# Fitting a minibinder to a Nocardia nuclease-domain protein

The surface the binder covers is built around a helical stretch of leucines, glycines and valine, with charged residues at its borders. It belongs to a NucA/NucB deoxyribonuclease domain-containing protein from Nocardia, possibly shown here as a single domain. All structures and binding outcomes below are computer predictions, and none comes from an experiment.

Target sequence: MFAENTPRWLMEPAVHPEAVGHVQRAQQSGLPGGAGSPLHRQASVSERNNNRRVSCPRGNAVGDARKVPGRSCDEYPFASTREGAASNPNGRPFNPECHVPDLGAATGPTGYSVCMIDNPQNLLAGGLLGVFYGRMRVIDNDAFVVLATGGTLPPAP

Starting binder, 66 residues: DKKDEENYELYVRFFRVLLNKFSDKKPSEKELKKLFEEIKSKPILFKFFKKVFEENKDDYLPEILS

Co-folded model of the target and the binder:
Amino acid sequence: MFAENTPRWLMEPAVHPEAVGHVQRAQQSGLPGGAGSPLHRQASVSERNNNRRVSCPRGNAVGDARKVPGRSCDEYPFASTREGAASNPNGRPFNPECHVPDLGAATGPTGYSVCMIDNPQNLLAGGLLGVFYGRMRVIDNDAFVVLATGGTLPPAP
Amino acid sequence: DKKDEENYELYVRFFRVLLNKFSDKKPSEKELKKLFEEIKSKPILFKFFKKVFEENKDDYLPEILS
């Protein structure tokens, strides 16, 4: 892999439109992952768990307040990246659609976002990210870019 | 379609391997069943998924078959 050929993950709006919509809004709010500000793969299980613990808490009042039937927690930058929530712990929502009442609005290049999106789409996007990592040989600390267009946030609950 | 039914277990195992290996989202069996019911119910989505499976399954055969 040459440095000038940074892998690009083209998200599939026809396949998981709410996952695409979340990433679109996150990048529009200033978070990295677009061209010019790539993300870097985090392969460590413990560090990915740290990212999820910050972005998508469970078994407490915060996680409970976010629940919407049929939806699950999606974070951006992804837990599988070095830019994830544990390193950038200021969260932002896109309410009311994303239903994240514990976070206040924010913009800028540091932080993370959360959206409660359709669970099947969330799982599908996660698996397809995995296909991308494998196919493009994005190993630990390798740079990659996420292209997100044509998505839509979930309907307001 | 009988071919799709015969491959169903392989589809699920393939995707579970991807989620376990690369994603921090660990679905229950009920969640995986609901996902694949949705995939199968949408012809364009199912066609897309089958293409992804056929193009990538060989990279994960040991885990899929274990």

Each round alters the best design so far and is compared with it. Replacements always refer to the binder.

## The helices facing the hydrophobic patch

Round 1 makes N56H in helix 3, where Asn56 grazes the target's Val131 and Arg135. The variant is predicted to bind much worse. His56 rests on Val131, but the binder's Lys25 loses its salt bridge to the target's Asp74, and helix 1 loses contacts. The ring may disturb how the whole binder sits.

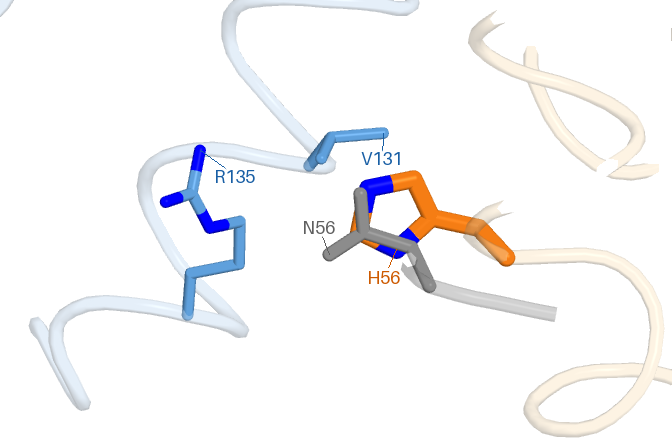
N56H beside the target's Val131 and Arg135, with the old side chain gray, the new one orange and target residues blue. Dashes in these pictures mark polar contacts in a single prediction; the discussion ignores those that don't recur across predictions.

Round 2 tries F22W in helix 1, where Phe22 lies against the target's Gly130 and Tyr133. Predicted binding is far worse. Tryptophan additionally reaches Arg41, Gly126 and Gly127, yet the binder's Leu19 and Ser23 leave Gly126, and its Asp24 loses a salt bridge to Arg48. The larger ring probably gains its contacts at its neighbors' expense.

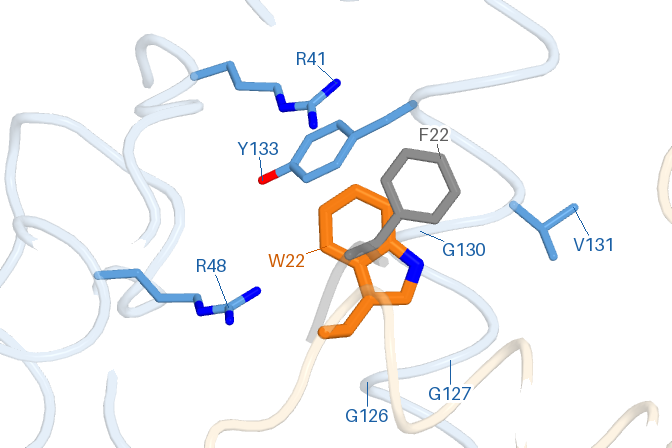
F22W with the target's Arg41, Gly126, Gly127, Gly130 and Tyr133.

In round 3, L18M replaces a helix 1 leucine that touches the target's Gly127 and Val131. This design is predicted to bind much worse, and it cannot be placed reliably on the target. Glycine leaves a shallow surface, which branched leucine may cover better than flexible methionine.

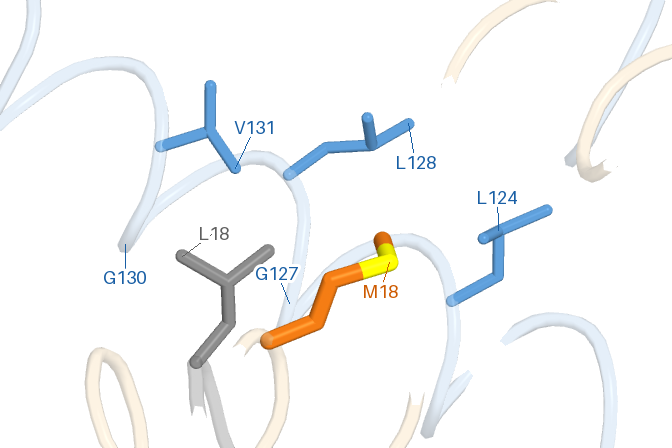
L18M near the target's Gly127 and Val131.

Round 4 brings L35V to helix 2, where Leu35 meets the target's Pro120 and Leu124. The prediction is for far worse binding. Valine keeps Pro120 but trades Leu124 for Leu123, and helix 1 loses contacts. Shorter reach and valine's weaker helix preference could both contribute.

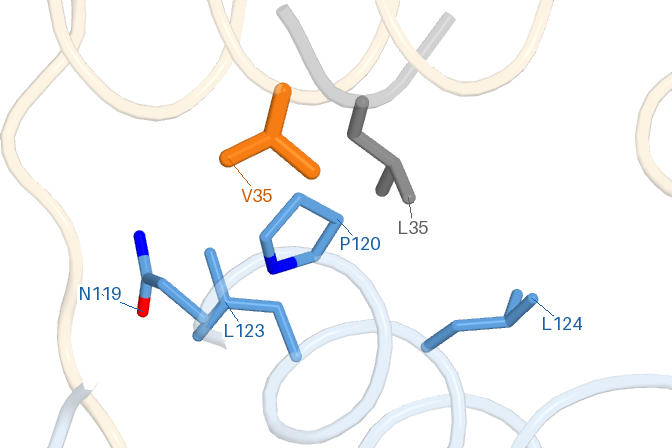
L35V with the target's Pro120, Leu123 and Leu124.

Round 5 tests E38A in helix 2, removing a negative charge close to the target's likewise negative Asp118. It is predicted to bind much worse. Alanine makes no lasting contact, and the binder's Glu31 loses its hydrogen bond to the target's Asn119. Whatever repulsion is relieved, glutamate apparently contributes more than it costs.

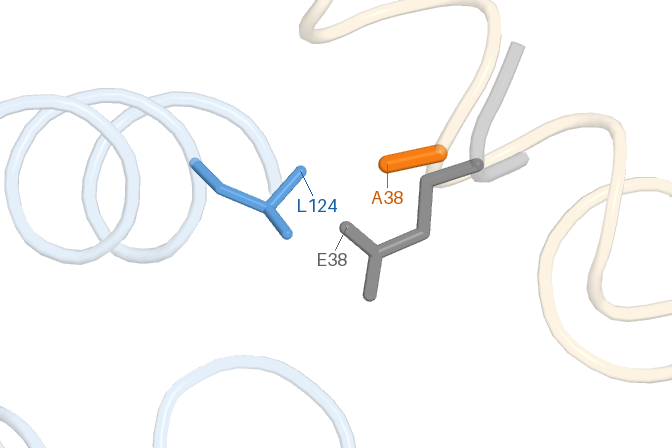
E38A near the target's Leu124, with the old binder laid onto the new pose.

Round 6 combines F15G/F22A/N56F. The binder's Phe15 covers the target's Leu123, Leu124 and Gly127, Phe22 meets Gly130 and Tyr133, and Asn56 skims Val131 and Arg135. Binding is predicted to be far worse, with no dependable pose. Stripping aromatic rings from helix 1 and inserting a glycine is plausibly costly, though the individual effects cannot be separated.

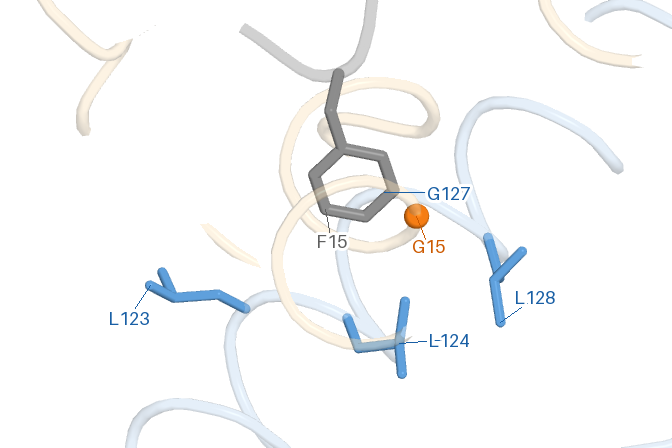
F15G by the target's Leu123, Leu124 and Gly127, with the variant laid onto the earlier pose.

## The loop and the charged borders

Round 7 makes K25L in the loop after helix 1. Lys25 forms a salt bridge with the target's Asp74 and a hydrogen bond with Asn122, but also lies near the positive Arg52. The variant is predicted to bind worse. Leucine touches Asn122 and Leu123, which seems too little to repay the lost polar bonds.

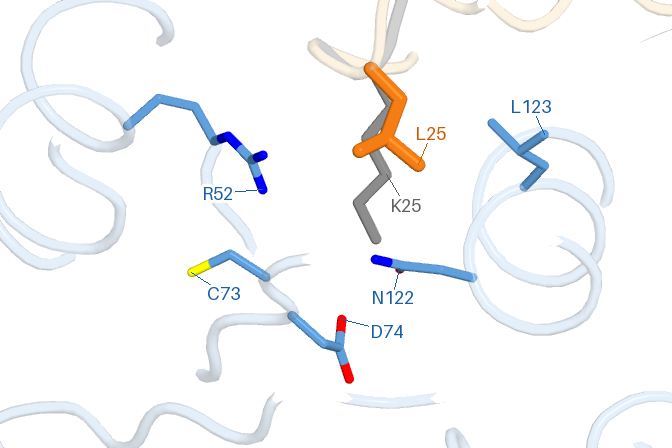
K25L among the target's Arg52, Asp74, Asn122 and Leu123.

Round 8 introduces D24E next door, where Asp24 lies against the target's Arg48 and Arg52 and forms a salt bridge with Arg48. This one is predicted to bind better and becomes the best design so far. Glutamate keeps those interactions and also reaches Ala79. Its extra methylene probably lets the charge meet the arginines more comfortably.

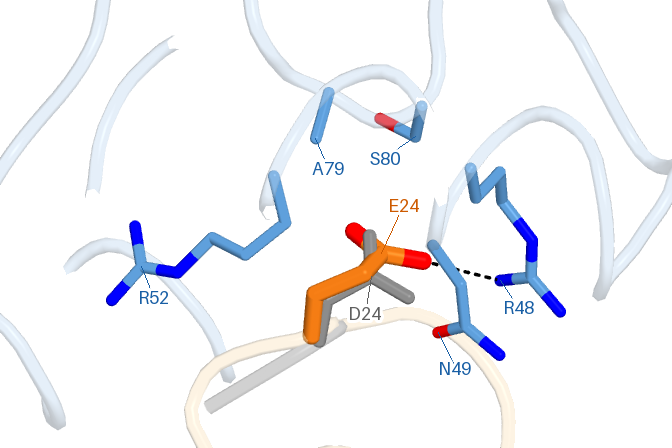
D24E with the target's Arg48, Arg52 and Ala79.

Round 9 applies E38Q to the design carrying Glu24. The binder's Glu38 touches the target's Pro120 and sits near Asp118. Predicted binding becomes much worse. Glutamine keeps Pro120, but the binder shifts and its Phe15 leaves the target's Leu124 and Gly127. Neither neutral substitute helps, suggesting that the charge matters, although the contacts do not show why.

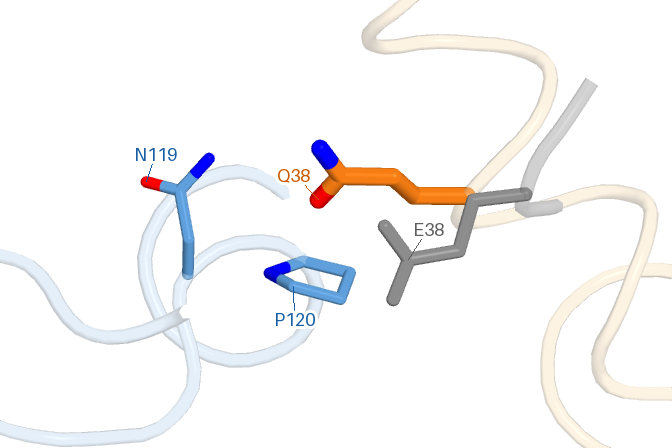
E38Q by the target's Asn119 and Pro120, with the old binder laid onto the new pose.

Round 10 joins E24G/K25L/E38Q. Beforehand, Glu24 pairs with the target's Arg48, Lys25 bonds to Asp74 and Asn122, and Glu38 rests on Pro120. The combination is predicted to bind worse. In a shifted pose, Gly24 and Leu25 only brush the target, while Gln38 hydrogen-bonds to Asn119. Losing the loop's salt bridges probably hurts, but the drop is smaller than for E38Q alone, so effects do not simply add.

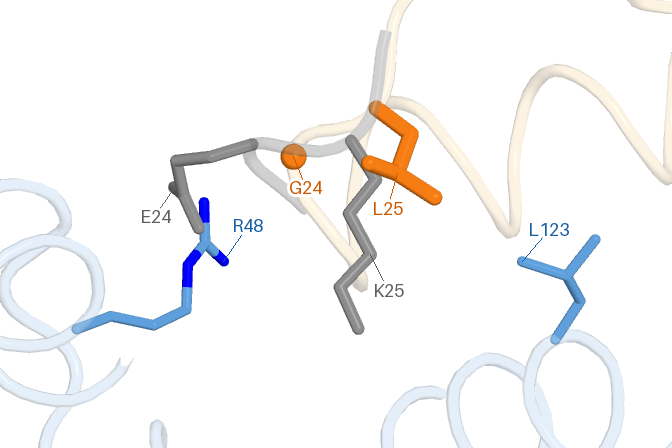
E24G/K25L near the target's Arg48 and Leu123, with the old binder laid onto the new pose.

Round 11 tries S23I, at a loop serine in light contact with the target's Arg48 and Gly126. The design is predicted to bind far worse and has no reliable placement. A branched side chain may be awkward in this arrangement of the loop, but no contacts are available to confirm that.

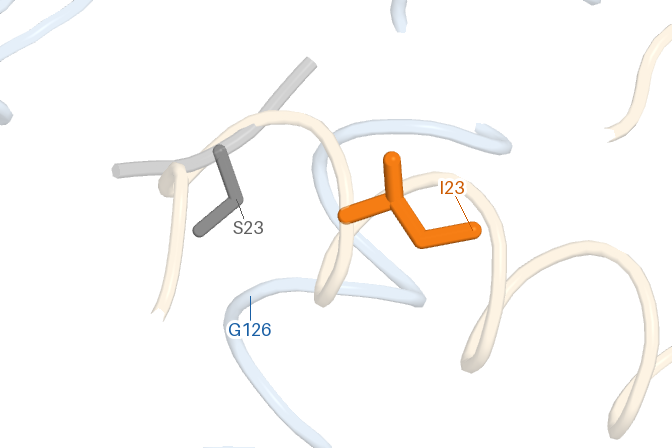
S23I near the target's Gly126, with the variant laid onto the earlier pose.

## Across the binding face

Round 12 makes F15L/L19F/E31R. The binder's Phe15 covers the target's Leu123, Leu124 and Gly127, Leu19 lies over Gly126 and Gly127, and Glu31 hydrogen-bonds to Asn119. Much worse binding is predicted. The binder moves, Phe19 meets Leu123, and neither Leu15 nor Arg31 holds a contact. Exchanging the aromatic and aliphatic positions may spoil the fit, as may the charge reversal.

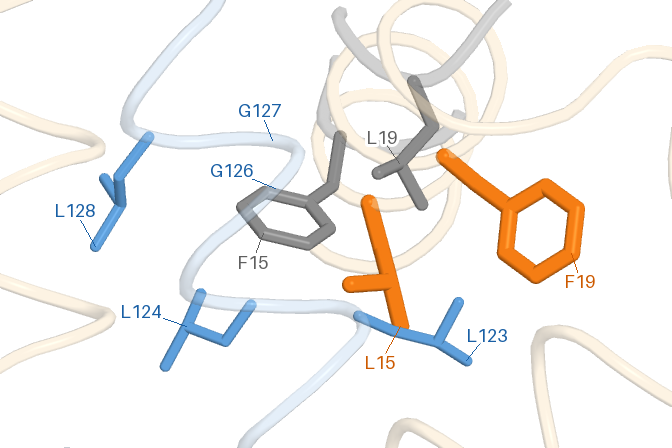
F15L/L19F with the target's Leu123, Leu124, Gly126 and Gly127.

Round 13 tests I44V in helix 3, where Ile44 has no persistent contact with the target. It is predicted to bind far worse. Valine just reaches the target's Ala14, while the binder's distant Glu24 loses its salt bridge to Arg48. The local contacts do not explain so large an effect.

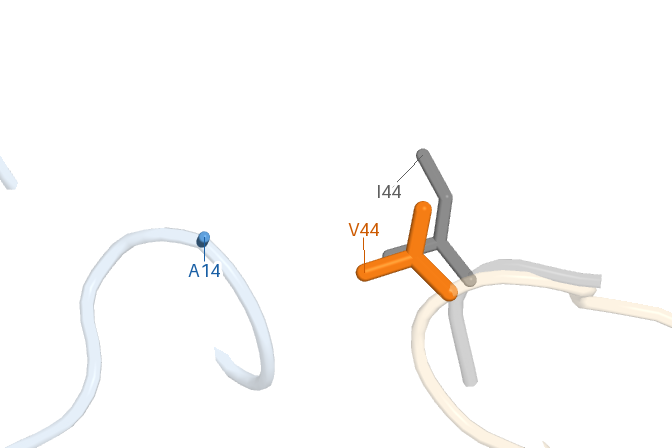
I44V near the target's Ala14, with the old binder laid onto the new pose.

Round 14 combines F22Q/K25L/E55A. Phe22 rests on the target's Gly130 and Tyr133, while Lys25 and Glu55 form salt bridges with Asp74 and Arg135, respectively. The result is predicted to bind much worse. The pose changes, Gln22 hydrogen-bonds to the target's Ser80, Leu25 grazes Arg58, and Ala55 has no steady partner. The new interactions probably cannot replace the aromatic packing and original charge pairs.

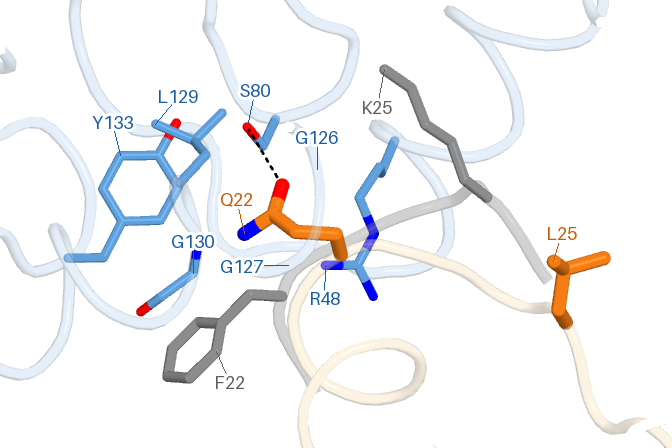
F22Q/K25L with the target's Ser80, Gly126, Gly130 and Tyr133.

## Helix 3 and its partners

Round 15 brings F14L/E24K/F48S. The binder's Phe14 skims the target's Val131, Glu24 pairs with Arg48, and Phe48 lies against Glu12, Val15 and Leu128. Predicted binding is far worse, and no trustworthy pose emerges. Placing lysine among arginines and shrinking the side chain at 48 are both plausible causes.

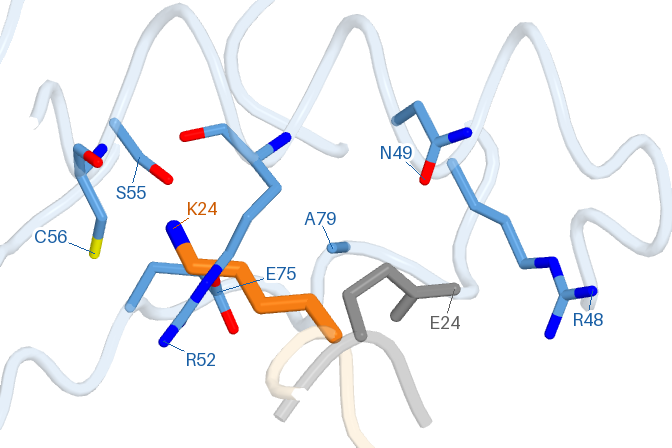
E24K by the target's Arg48, Arg52 and Ala79, with the variant laid onto the earlier pose.

Round 16 tries S23I/F48K/P62D. Ser23 brushes the target's Arg48 and Gly126, Phe48 covers Glu12, Val15 and Leu128, and Pro62 has no regular contact. This variant is predicted to bind better and takes over as the best design so far.

Lys48 keeps the phenylalanine's partners, adds the target's Leu124 and forms a salt bridge with Glu12. Its hydrocarbon stem can lie on nonpolar residues while its tip meets the acid. Ile23 only grazes the target's Arg48, and Asp62 makes no lasting contact. The binder also shifts, bringing its Leu19 and Phe22 onto Leu123 as Phe15 leaves Leu124 and Gly127. The lysine is an appealing explanation, but it is not tested alone, and S23I shows that a replacement harmful by itself can belong to a favorable combination.

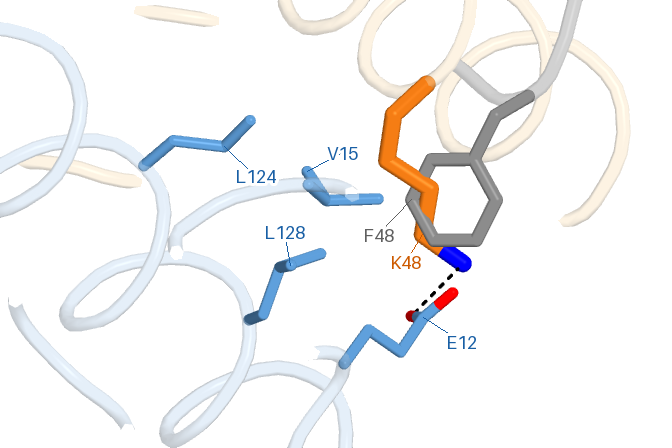
F48K with the target's Glu12, Val15, Leu124 and Leu128.

Round 17 makes K48R in this new design, where Lys48 pairs with the target's Glu12 and lies along Val15, Leu124 and Leu128. It is predicted to bind about equally well, and lysine stays. Arginine preserves all these interactions, suggesting that either long, positive side chain suits the site.

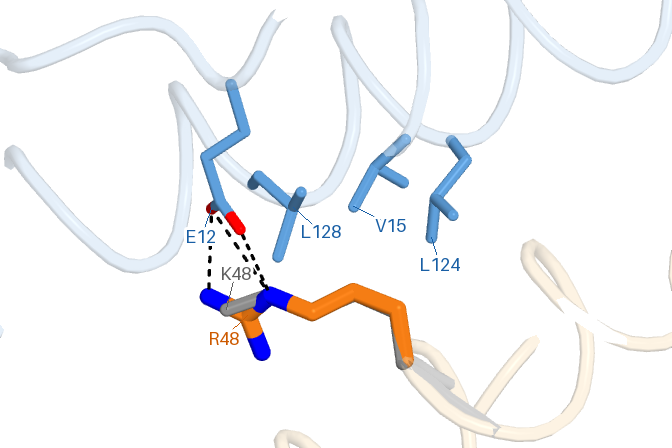
K48R with the target's Glu12, Val15, Leu124 and Leu128.

Round 18 combines F22I/E38I/I39V. Phe22 now covers the target's Leu123, Gly126 and Gly127, Glu38 hydrogen-bonds to Asn119, and both Glu38 and Ile39 touch Pro120. The design is predicted to bind much worse, with its placement uncertain. Losing a flat ring, a hydrogen-bonding group and some reach could weaken both helices' hold.

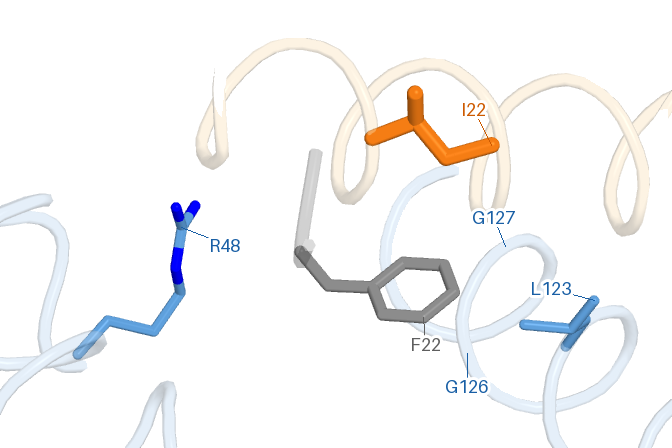
F22I by the target's Leu123, Gly126 and Gly127, with the variant laid onto the earlier pose.

Round 19 tests K48Y, replacing the lysine that spans the target's Glu12, Val15, Leu124 and Leu128. Far worse binding is predicted, without a credible pose. Tyrosine cannot form the salt bridge. Since phenylalanine serves here in earlier designs, the difficulty may lie in the hydroxyl, or in fitting a neutral ring to the shifted arrangement.

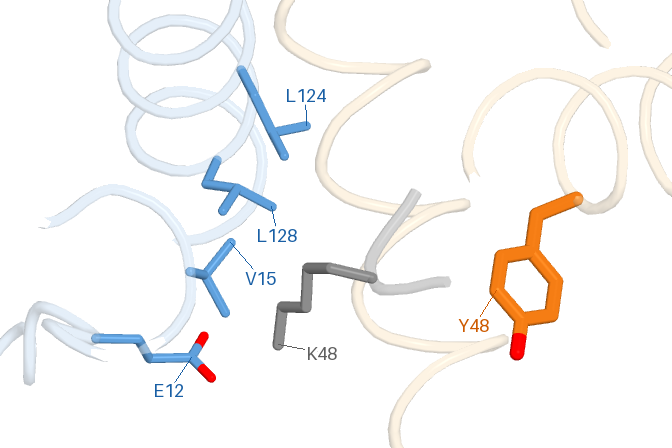
K48Y by the target's Glu12, Val15, Leu124 and Leu128, with the variant laid onto the earlier pose.

## What the target asks of a binder

The best design overall comes from round 16 and carries S23I/D24E/F48K/P62D. It is predicted to bind far better than the starting design, with a confidently modelled interface.

Its sequence: DKKDEENYELYVRFFRVLLNKFIEKKPSEKELKKLFEEIKSKPILFKKFKKVFEENKDDYLDEILS

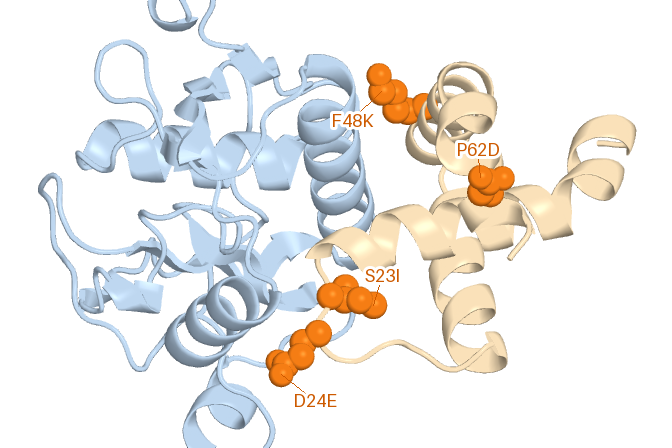
The final complex, with the target pale blue, the binder pale orange and side chains that differ from the start as orange spheres.

The predictions favor nonpolar cover for the target's central helix. The binder's Leu18 lies on Gly127, Leu19 and Leu35 on Leu123, and Phe22 across Leu123, Gly126 and Gly127. Its Ile39, Ile44, Leu45 and Val52 extend that cover over the target's Pro120, Val15, Leu124 and Leu128.

At the borders, they favor long, charged side chains. Binder position 48 suits lysine or arginine, facing the target's Glu12. Position 24 suits glutamate, which in the final pose touches the target's Asn49 and pairs with Arg53. The binder's Glu38 hydrogen-bonds to Asn119, and its Lys42 pairs with Asp118.

The predictions argue against neutralizing the binder's Glu38, replacing Lys25 with leucine, or putting histidine at 56 or tyrosine at 48. They also discourage seemingly mild hydrophobic exchanges such as L18M, F22W, L35V and I44V. Most of these are tested before the pose shifts in round 16, so their effects may differ in the final arrangement.